# Nanobody design against a glutaredoxin domain-containing protein

The target is a glutaredoxin domain-containing protein from a viral metagenome.

Target sequence, possibly a single domain: MDYLQPMDGIYTIYTRSGCSYCKMVMELLKHENPAVDEVCCDEYIAHSKPQFFQFIKQIAGKEHKTFPVVFLDREFIGGYTETKAFLEYLDTLPKS

Starting nanobody, numbered sequentially along the chain: EVQLVESGGGLVQAGGSLRLSCVASGILLDNNPNAWYRQPPGNERDWVATIFNRFTLYADSVKGRFTVSRDNAKNTLYLQMNSLEPEDTATYYCWDHKNKIWGQGTLVTVSS

Backbone model:
């Protein structure tokens, strides 16, 4: 199974159907710049949930078995809670 | 019990370099946002640089001259400062965002 990789310079969000936190994180990030790339993982999970999360563990450098899975510039951020905290931290910094 | 201790400050000529260290005890720096701030004499504390996971972010005034890094094995945050200017004179503070803890600061003086 060939999994879509996170991309440089943008948010990459792995989502699944029926995921409320996926919708919430997409809403958080749609108001941010840079761009957002959503990867719907329904087919990945249908093929093999354990194999998909092993892929996530490899690229994240730690185990994360929930949705959403969020990356920025190919670096793992976390799920919804971690992404919200990350954006809130960025808002404390000077904009320039 | 929990503290951040900065070191490496001192007097340096303009154009010179310094490396600051911030050793954490009682907490792990790990993947949390850690930052350097500086307070020039008679001024407010200004943000300098942040490392969060592997992301690094810099104030415009230090981009290309300063590099923030973290060694998780040594539980230490670093700031490599190159091409120092008199305007970089300040007390430099380490910040751990998760625990809301400041270090006590290390003075950097850049002479012209």
């Amino acid at each position: 199974m060939d999994y879509l990789q996170p991309m440089d310079g943008i948010y990459t969000i792995y989502t699944r159907s029926g995921c409320s936190y996926c919708k919430m994180v997409m809403e958080l990030l749609k108001h941010e710049n840079p761009a957002v790339d959503e990867v719907c993982c329904d087919e990945y999970i249908a093929h093999s949930k354990p194999q998909f999360f092993q892929f996530i563990k490899q690229i994240a450098g730690k185990e994360h078995k929930t949705f959403p899975v969020v990356f920025l510039d190919r670096e793992f951020i976390g799920g919804y809670t971690e992404t919200k905290a990350f954006l809130e931290y960025l808002d404390t910094l000077p904009k320039s | 019990e929990v503290q951040l201790v900065e070191s490496g400050g001192g007097l340096v000529q303009a154009g010179g370099s310094l490396r600051l260290s911030c050793v954490a005890s009682g907490i792990l720096l790990d993947n949390n946002p850690n930052a350097w701030y500086r307070q020039p004499p008679g001024n407010e504390r200004d943000w300098v640089a942040t490392i969060f996971n592997r992301f690094t972010l810099y104030a415009d005034s230090v981009k290309g001259r300063f590099t923030v890094s973290r060694d998780n094995a040594k539980n230490t945050l670093y700031l490599q400062m190159n091409s120092l200017e008199p305007e970089d004179t300040a007390t430099y503070y380490c910040w751990d965002h998760k625990n809301k803890i400041w270090g006590q600061g290390t003075l950097v003086t850049v002479s012209s």

All structures and binding outcomes described here come from computation, and none has been measured.

## Round 1

The binder's Thr50, in CDR2, lies against target Tyr89 and hydrogen-bonds to it. What does p.Thr50Tyr do?

Predicted affinity decreases sharply, so the starting design remains the baseline. The variant has no reliable placement on the target. Tyrosine keeps a hydroxyl but carries it on a bulky ring, which probably does not fit here.

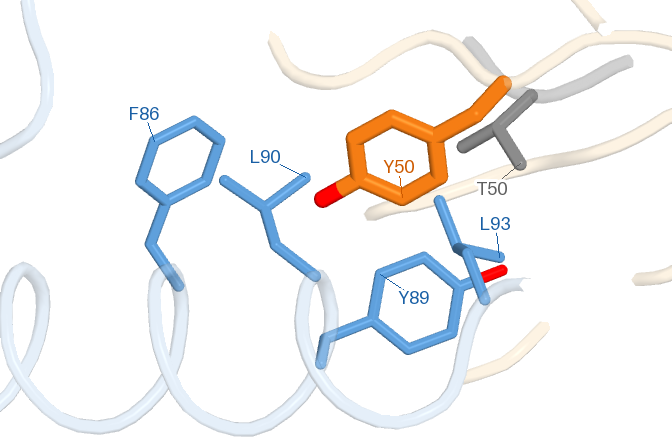
The site of p.Thr50Tyr, with the old side chain gray, the new one orange, and target Phe86, Tyr89, Leu90 and Leu93 blue. Each close-up shows one of several predicted models, with close polar atoms joined by dashes; the text goes by what most predictions agree on, which may be fewer bonds.

## Round 2

Binder Pro33, in CDR1, joins Thr50 against target Tyr89, while binder Phe52, in CDR2, meets target Phe86. How does p.Pro33Met + p.Thr50His + p.Phe52Met fare?

It ranks far worse than the baseline, and its position on the target is uncertain. A ring at position 50 may again cause crowding, but the three effects cannot be separated.

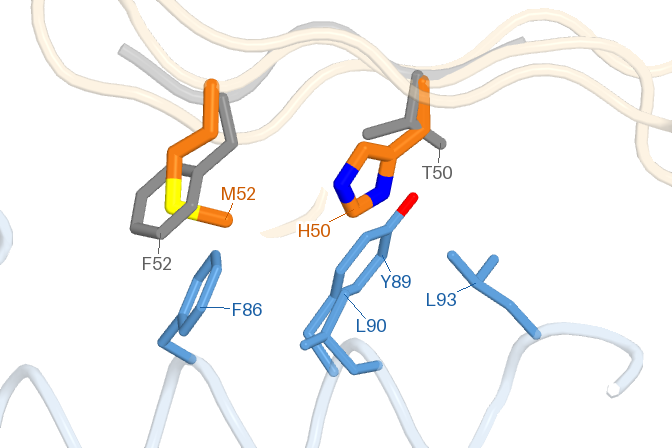
The p.Phe52Met and p.Thr50His replacements, overlaid on the earlier pose beside target Phe86, Tyr89, Leu90 and Leu93.

## Round 3

Binder Asn31 only grazes target Lys62, and binder Asn53 hydrogen-bonds to the backbone of target Phe76. What follows from p.Asn31Leu + p.Asn53Thr?

The pair is predicted to diminish binding and gives no dependable complex. The shorter threonine may fail to reach that backbone, though the leucine could also be responsible.

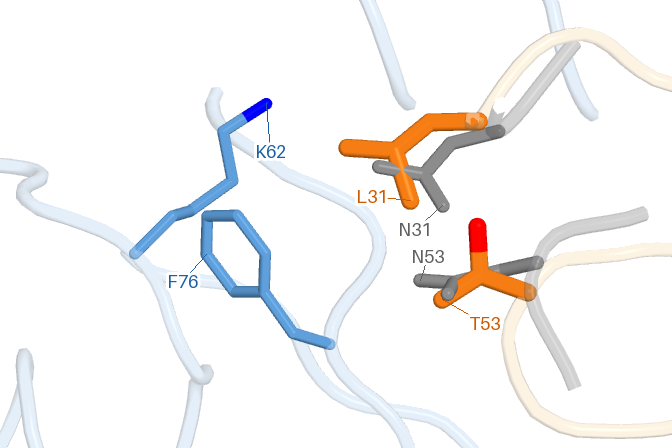
An overlay of p.Asn31Leu + p.Asn53Thr on the earlier pose, with target Lys62 and Phe76.

## Round 4

The binder's Pro33 rests against target Tyr89. What happens with p.Pro33Ile alone?

Predicted affinity increases, and this design becomes the baseline. Ile33 touches the same tyrosine. Its branched hydrocarbon side chain may cover the aromatic ring more fully than proline does, or removing proline may let the loop settle more comfortably.

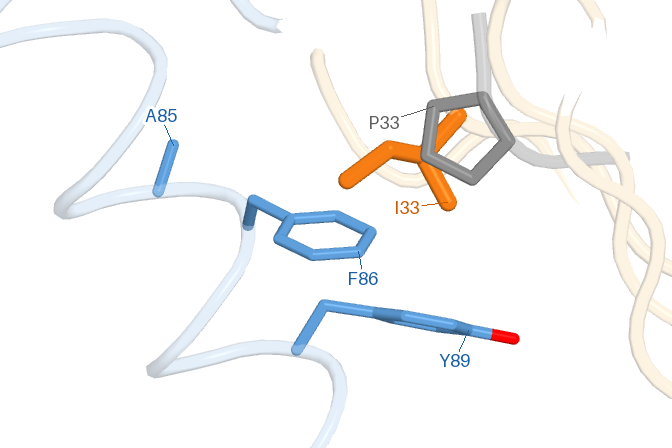
The p.Pro33Ile replacement beside target Ala85, Phe86 and Tyr89.

## Round 5

Binder Thr50 and Asn53 hydrogen-bond to the target's Tyr89 and Phe76 backbone, respectively, and binder Leu57 brushes target Leu90 and Leu93. Where does p.Thr50Ile + p.Asn53Tyr + p.Leu57Glu rank?

It ranks far worse than the baseline, with no trustworthy binding position. Plausible costs include losing both hydrogen bonds and bringing a negative charge near hydrophobic leucines.

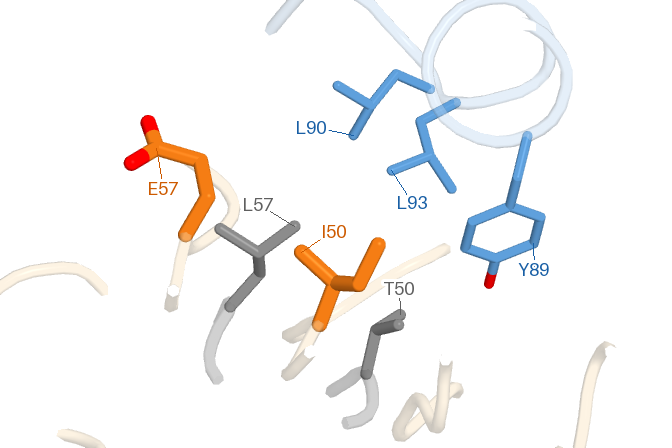
The p.Thr50Ile and p.Leu57Glu replacements near target Tyr89, Leu90 and Leu93.

## Round 6

Target Tyr89 has a hydrogen bond with binder Thr50 and a glancing contact with binder Trp95, while target Glu75 forms a salt bridge with binder Arg54. What comes of p.Thr50Ser + p.Arg54Lys + p.Trp95Glu?

Predicted affinity is about unchanged, and the baseline stays. Ser50 keeps both the packing and the hydrogen bond, suggesting that a small hydroxyl side chain suffices. Lys54 touches target Glu75 without the salt bridge, and Glu95 makes no lasting target contact.

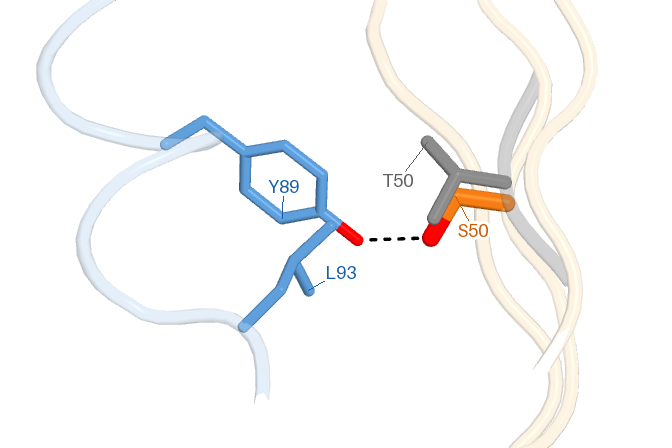
The p.Thr50Ser replacement with target Tyr89 and Leu93.

## Round 7

Binder Ile33 meets target Tyr89, binder Phe52 now lies against target Ile77 and Phe86, and binder Arg54 pairs with target Glu75. What is the effect of p.Ile33Trp + p.Phe52Leu + p.Arg54His?

The combination is predicted to diminish binding greatly. It cannot be placed with confidence, so the cause is unclear. Tryptophan may be too large, and leucine may fill the phenylalanine's space poorly.

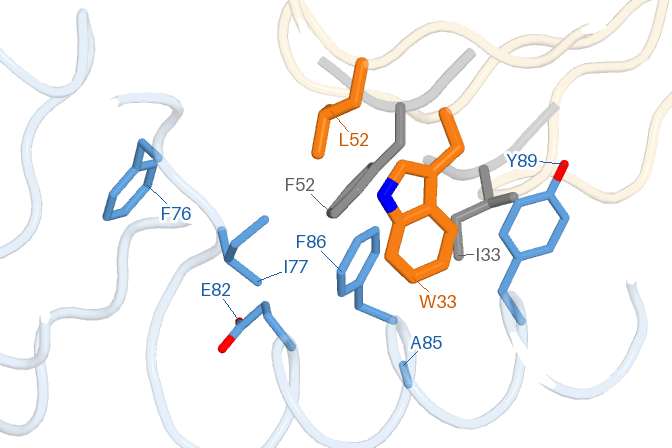
The p.Ile33Trp and p.Phe52Leu replacements among target residues including Ile77, Phe86 and Tyr89.

## Round 8

Valine has nearly the shape of threonine, with a methyl in place of the hydroxyl. Given that binder Thr50 both touches and hydrogen-bonds to target Tyr89, how does p.Thr50Val compare?

It ranks worse. Val50 keeps the packing but loses the hydrogen bond. Target Tyr89 gains a hydrogen bond from binder Tyr37 and closer contact with binder Trp95, yet these apparently do not compensate. With shape so well preserved, the hydroxyl itself seems to matter.

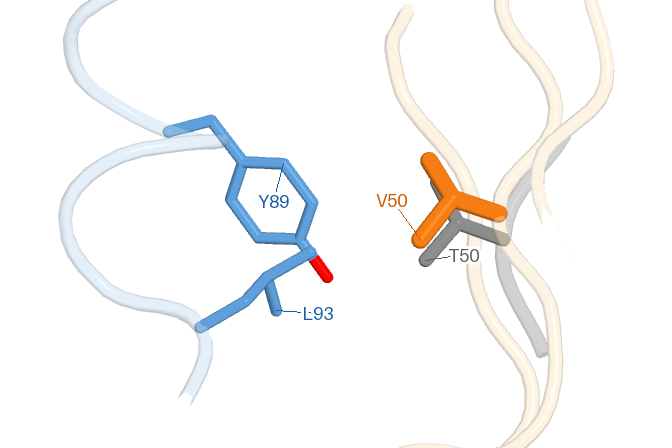
The p.Thr50Val replacement next to target Tyr89 and Leu93.

## Round 9

Binder Thr50 bonds to target Tyr89, binder Phe52 covers target Ile77 and Phe86, and binder Leu57 skims target Leu90 and Leu93. What does p.Thr50His + p.Phe52Ser + p.Leu57Lys bring?

Predicted affinity decreases steeply, and no convincing complex emerges. Polar side chains at positions 52 and 57 probably suit this hydrophobic surface poorly, and histidine may crowd position 50.

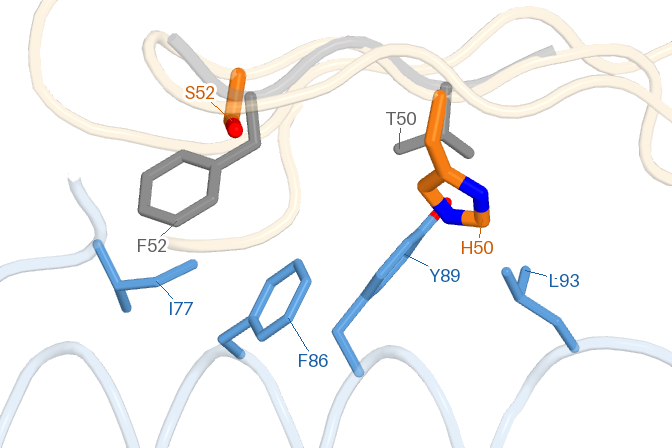
The p.Thr50His and p.Phe52Ser replacements, superimposed on the earlier pose with target Ile77, Phe86, Tyr89 and Leu93.

## Round 10

The binder's His97, in CDR3, leans on target Tyr89. Its Arg54 pairs with target Glu75, and its Leu57 just reaches target Leu90 and Leu93. How does p.Arg54Lys + p.Leu57Asp + p.His97Arg perform?

It ranks far worse, and its contacts cannot be assigned reliably. Lys54 is tolerated in the round 6 combination, so suspicion falls more on the new charges at positions 57 and 97.

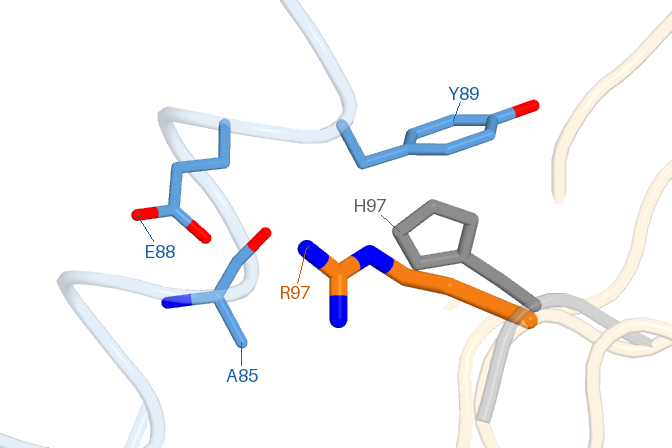
The p.His97Arg replacement, laid over the earlier pose near target Ala85, Glu88 and Tyr89.

## Round 11

With binder His97 against target Tyr89, what does exchanging one ring for another through p.His97Phe achieve?

The variant ranks about level with the baseline and is not carried forward. Phe97 keeps the tyrosine contact and also reaches target Ala85. Another flat ring seems acceptable here, but an added contact need not mean a predicted gain.

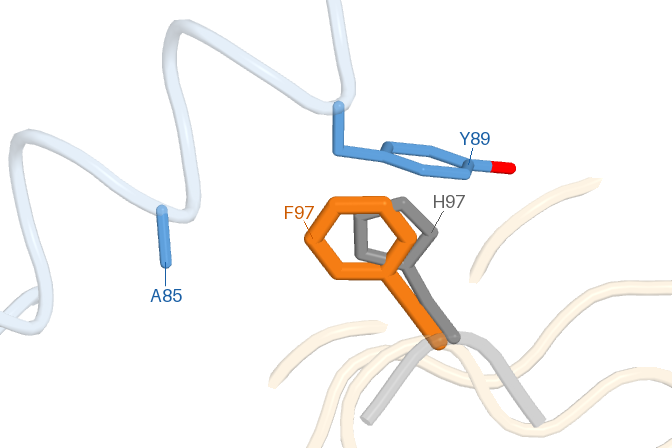
The p.His97Phe replacement beside target Ala85 and Tyr89.

## Round 12

Binder Ile33 touches target Tyr89, binder Asn53 bonds to the target's Phe76 backbone, and binder Phe55 sits against target Leu72, Glu75 and Ile77. What results from p.Ile33Trp + p.Asn53Phe + p.Phe55Val?

Predicted affinity decreases greatly, leaving no well-defined complex. Trp33 recurs from round 7 and may be too bulky, but phenylalanine also lacks asparagine's polar group, and valine may be too short.

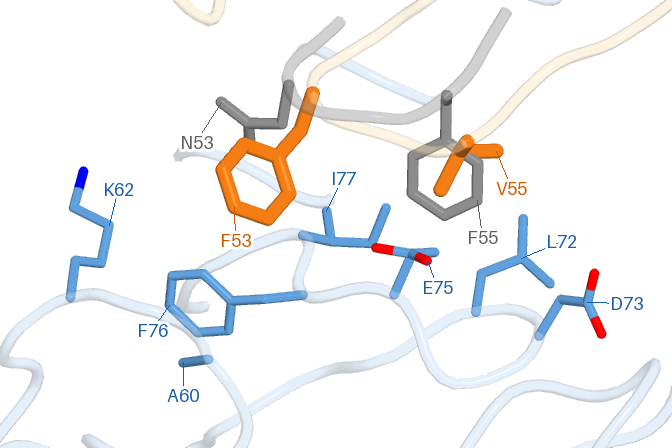
The p.Phe55Val and p.Asn53Phe replacements among target residues including Lys62, Leu72, Glu75, Phe76 and Ile77.

## Round 13

Binder Ile33 lies against target Tyr89. How does the design respond to p.Ile33Asp?

This single replacement is predicted to diminish binding severely, and the binder finds no reliable position. Aspartate holds its charge close to the backbone, probably forcing a group that favors water into the space beside the tyrosine ring.

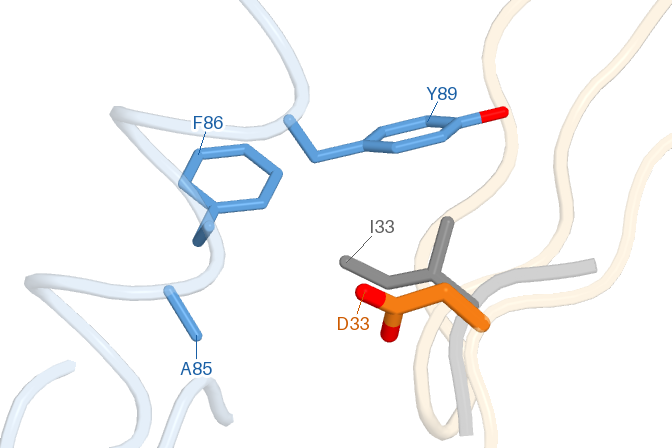
The p.Ile33Asp replacement with target Ala85, Phe86 and Tyr89.

## Round 14

Binder His97 presents a ring to target Tyr89. What if p.His97Ile puts a branched side chain there?

Predicted affinity decreases. Ile97 still touches the tyrosine, so the contacts alone do not explain the loss. Since phenylalanine is tolerated, a flat aromatic surface may matter more here than hydrophobicity alone.

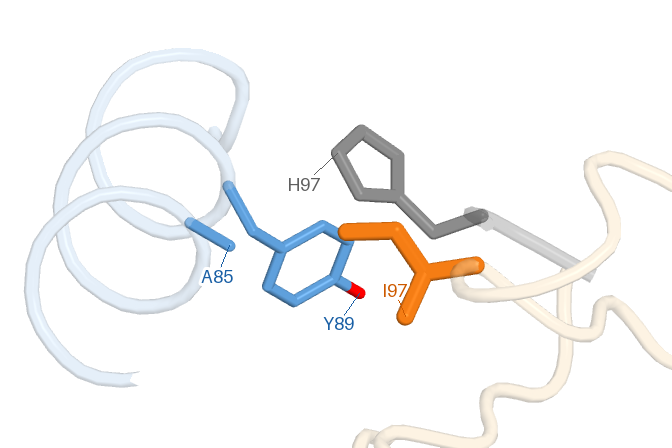
The p.His97Ile replacement near target Ala85 and Tyr89.

## Round 15

Binder Ile33 contacts target Tyr89, and binder Phe55 contacts target Leu72, Glu75 and Ile77. Where does p.Ile33Glu + p.Phe55Leu land?

It ranks about the same, and the baseline is kept. Glu33 lies against target Tyr89, while Leu55 meets target Leu72, Glu75 and Phe86. Being longer than aspartate, glutamate may offer its carbon chain to the ring while holding its charge toward water. A gain from Leu55 could also be masking a cost.

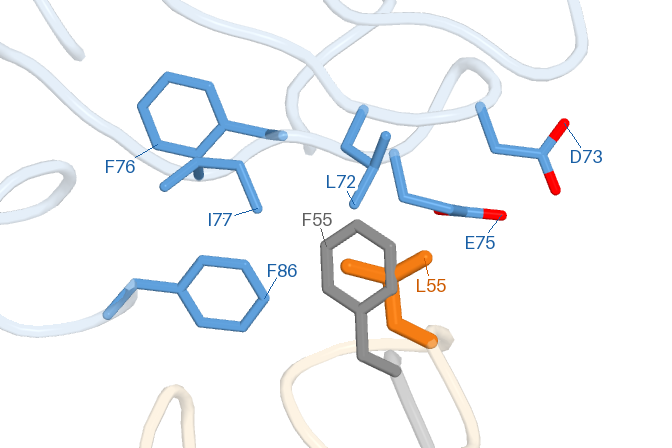
The p.Phe55Leu replacement among target residues including Leu72, Glu75, Ile77 and Phe86.

## Round 16

Binder Phe52 rests on target Ile77 and Phe86, binder Asn53 bonds to the target's Phe76 backbone, and binder Leu57 grazes target Leu90 and Leu93. What does p.Phe52Gly + p.Asn53Asp + p.Leu57Ile do?

It ranks far worse, without a dependable placement. Glycine may leave a cavity and loosen the loop, while aspartate lacks asparagine's side-chain hydrogen-bond donor. Neither effect is isolated.

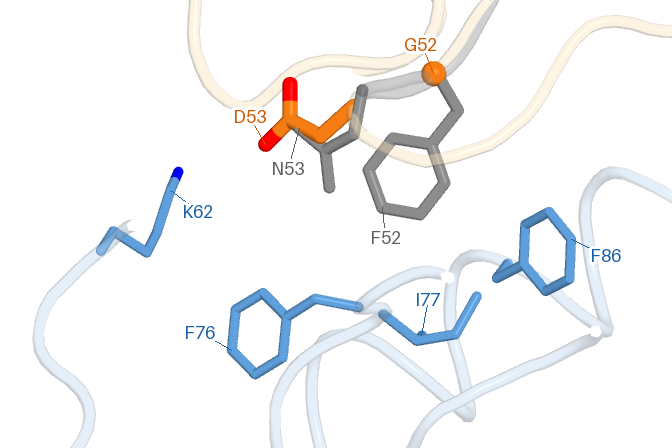
The p.Asn53Asp and p.Phe52Gly replacements, overlaid on the earlier pose with target Lys62, Phe76, Ile77 and Phe86.

## Round 17

Binder Arg54 lies along target Glu75 and forms a salt bridge with it, while binder Leu57 lightly contacts target Leu90 and Leu93. How does p.Arg54Tyr + p.Leu57Ile fare?

The pair is predicted to diminish binding. Tyr54 still touches target Glu75, and Ile57 settles against target Leu93. The salt bridge is also missing in round 6 without an overall loss, so the cost may come from removing the positive charge altogether, or from Ile57.

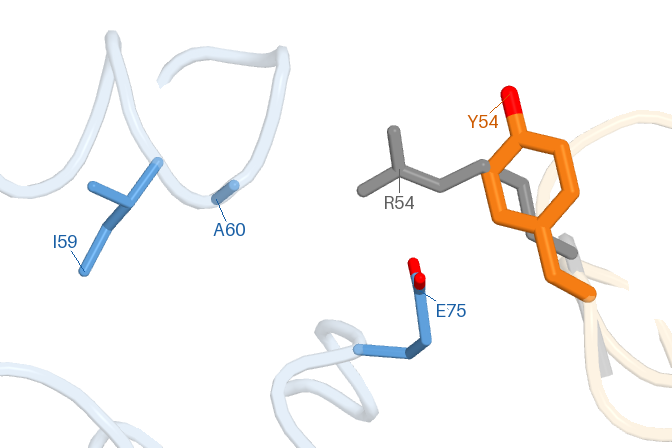
The p.Arg54Tyr replacement beside target Ile59, Ala60 and Glu75.

## Round 18

Binder Asn53 hydrogen-bonds to the target's Phe76 backbone, and binder His97 touches target Tyr89. What follows from p.Asn53His + p.His97Trp?

Predicted affinity increases greatly, and both replacements join Ile33 in the new baseline. His53 lies against target Lys62, Phe76 and Ile77, hydrogen-bonding to that lysine and to the Ile77 backbone. Trp97 spreads across target Glu88, Tyr89 and Thr92 and hydrogen-bonds to the backbone of target Ala85. Each ring combines a broader surface with polar nitrogen, which probably explains the gain, though neither replacement can be credited alone.

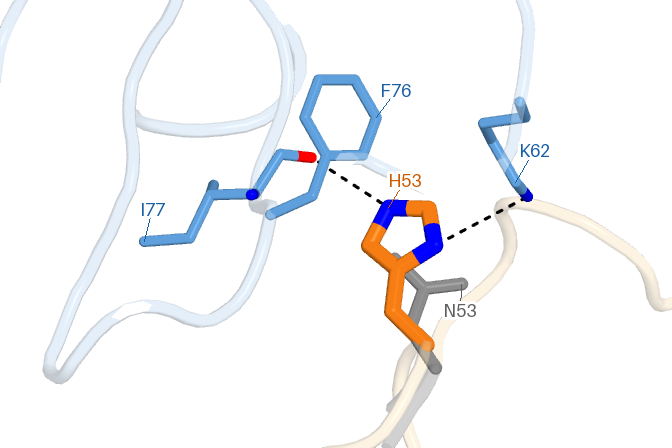
The p.Asn53His replacement with target Lys62, Phe76 and Ile77.

## Round 19

In this baseline, binder Asp30 forms a salt bridge with target Lys62, binder Phe55 touches target Leu72, Glu75 and Ile77, and binder Lys98 has no consistent target partner. What is the effect of p.Asp30Glu + p.Phe55Leu + p.Lys98Glu?

The combination is predicted to boost binding and becomes the baseline. Leu55 meets target Leu72, Glu75 and Phe86, while neither new glutamate holds a target contact. Binder Arg54 loses its packing against target Glu75 but keeps the salt bridge, and binder Trp97 loses its bond to the target's Ala85 backbone. These contacts do not readily explain the gain, which might reflect leucine's fit or the more negative overall charge.

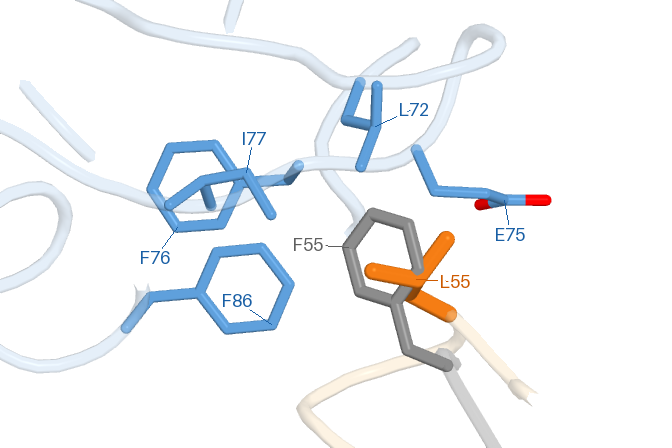
The p.Phe55Leu replacement beside target Leu72, Glu75, Phe76, Ile77 and Phe86.

## The resulting design

The best design comes from round 19 and ranks far better than the start, with a confidently predicted interface. It carries p.Asp30Glu + p.Pro33Ile + p.Asn53His + p.Phe55Leu + p.His97Trp + p.Lys98Glu.

Its sequence is: EVQLVESGGGLVQAGGSLRLSCVASGILLENNINAWYRQPPGNERDWVATIFHRLTLYADSVKGRFTVSRDNAKNTLYLQMNSLEPEDTATYYCWDWENKIWGQGTLVTVSS

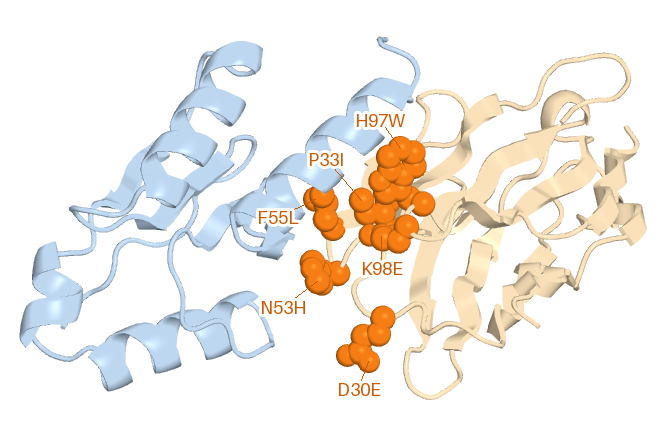
The whole final complex, with the target pale blue, the binder pale orange, and side chains that differ from the start as orange spheres.

## What this target wants from a binder

The predictions favor surrounding Tyr89, on a target helix, with binder positions 33, 50 and 97. Position 33 does well with isoleucine, and position 50 with a small hydroxyl side chain, threonine or apparently serine. Position 97 favors an aromatic ring, with tryptophan reaching furthest along the helix. The binder's framework Trp47, never varied, covers target Leu93 and Pro94.

Along the neighboring target strands, the favored binder has Phe52 against target Ile77 and Phe86, His53 bonded to the target backbone, a positive residue at 54 near target Glu75, and leucine or phenylalanine at 55 against target Leu72. These preferences are less certain because they come from combined replacements.

Single replacements in the binder argue against tyrosine or valine at 50, aspartate at 33 and isoleucine at 97. More tentatively, the predictions also disfavor tryptophan at 33, histidine at 50, losing the ring at 52 and placing a charge at 57.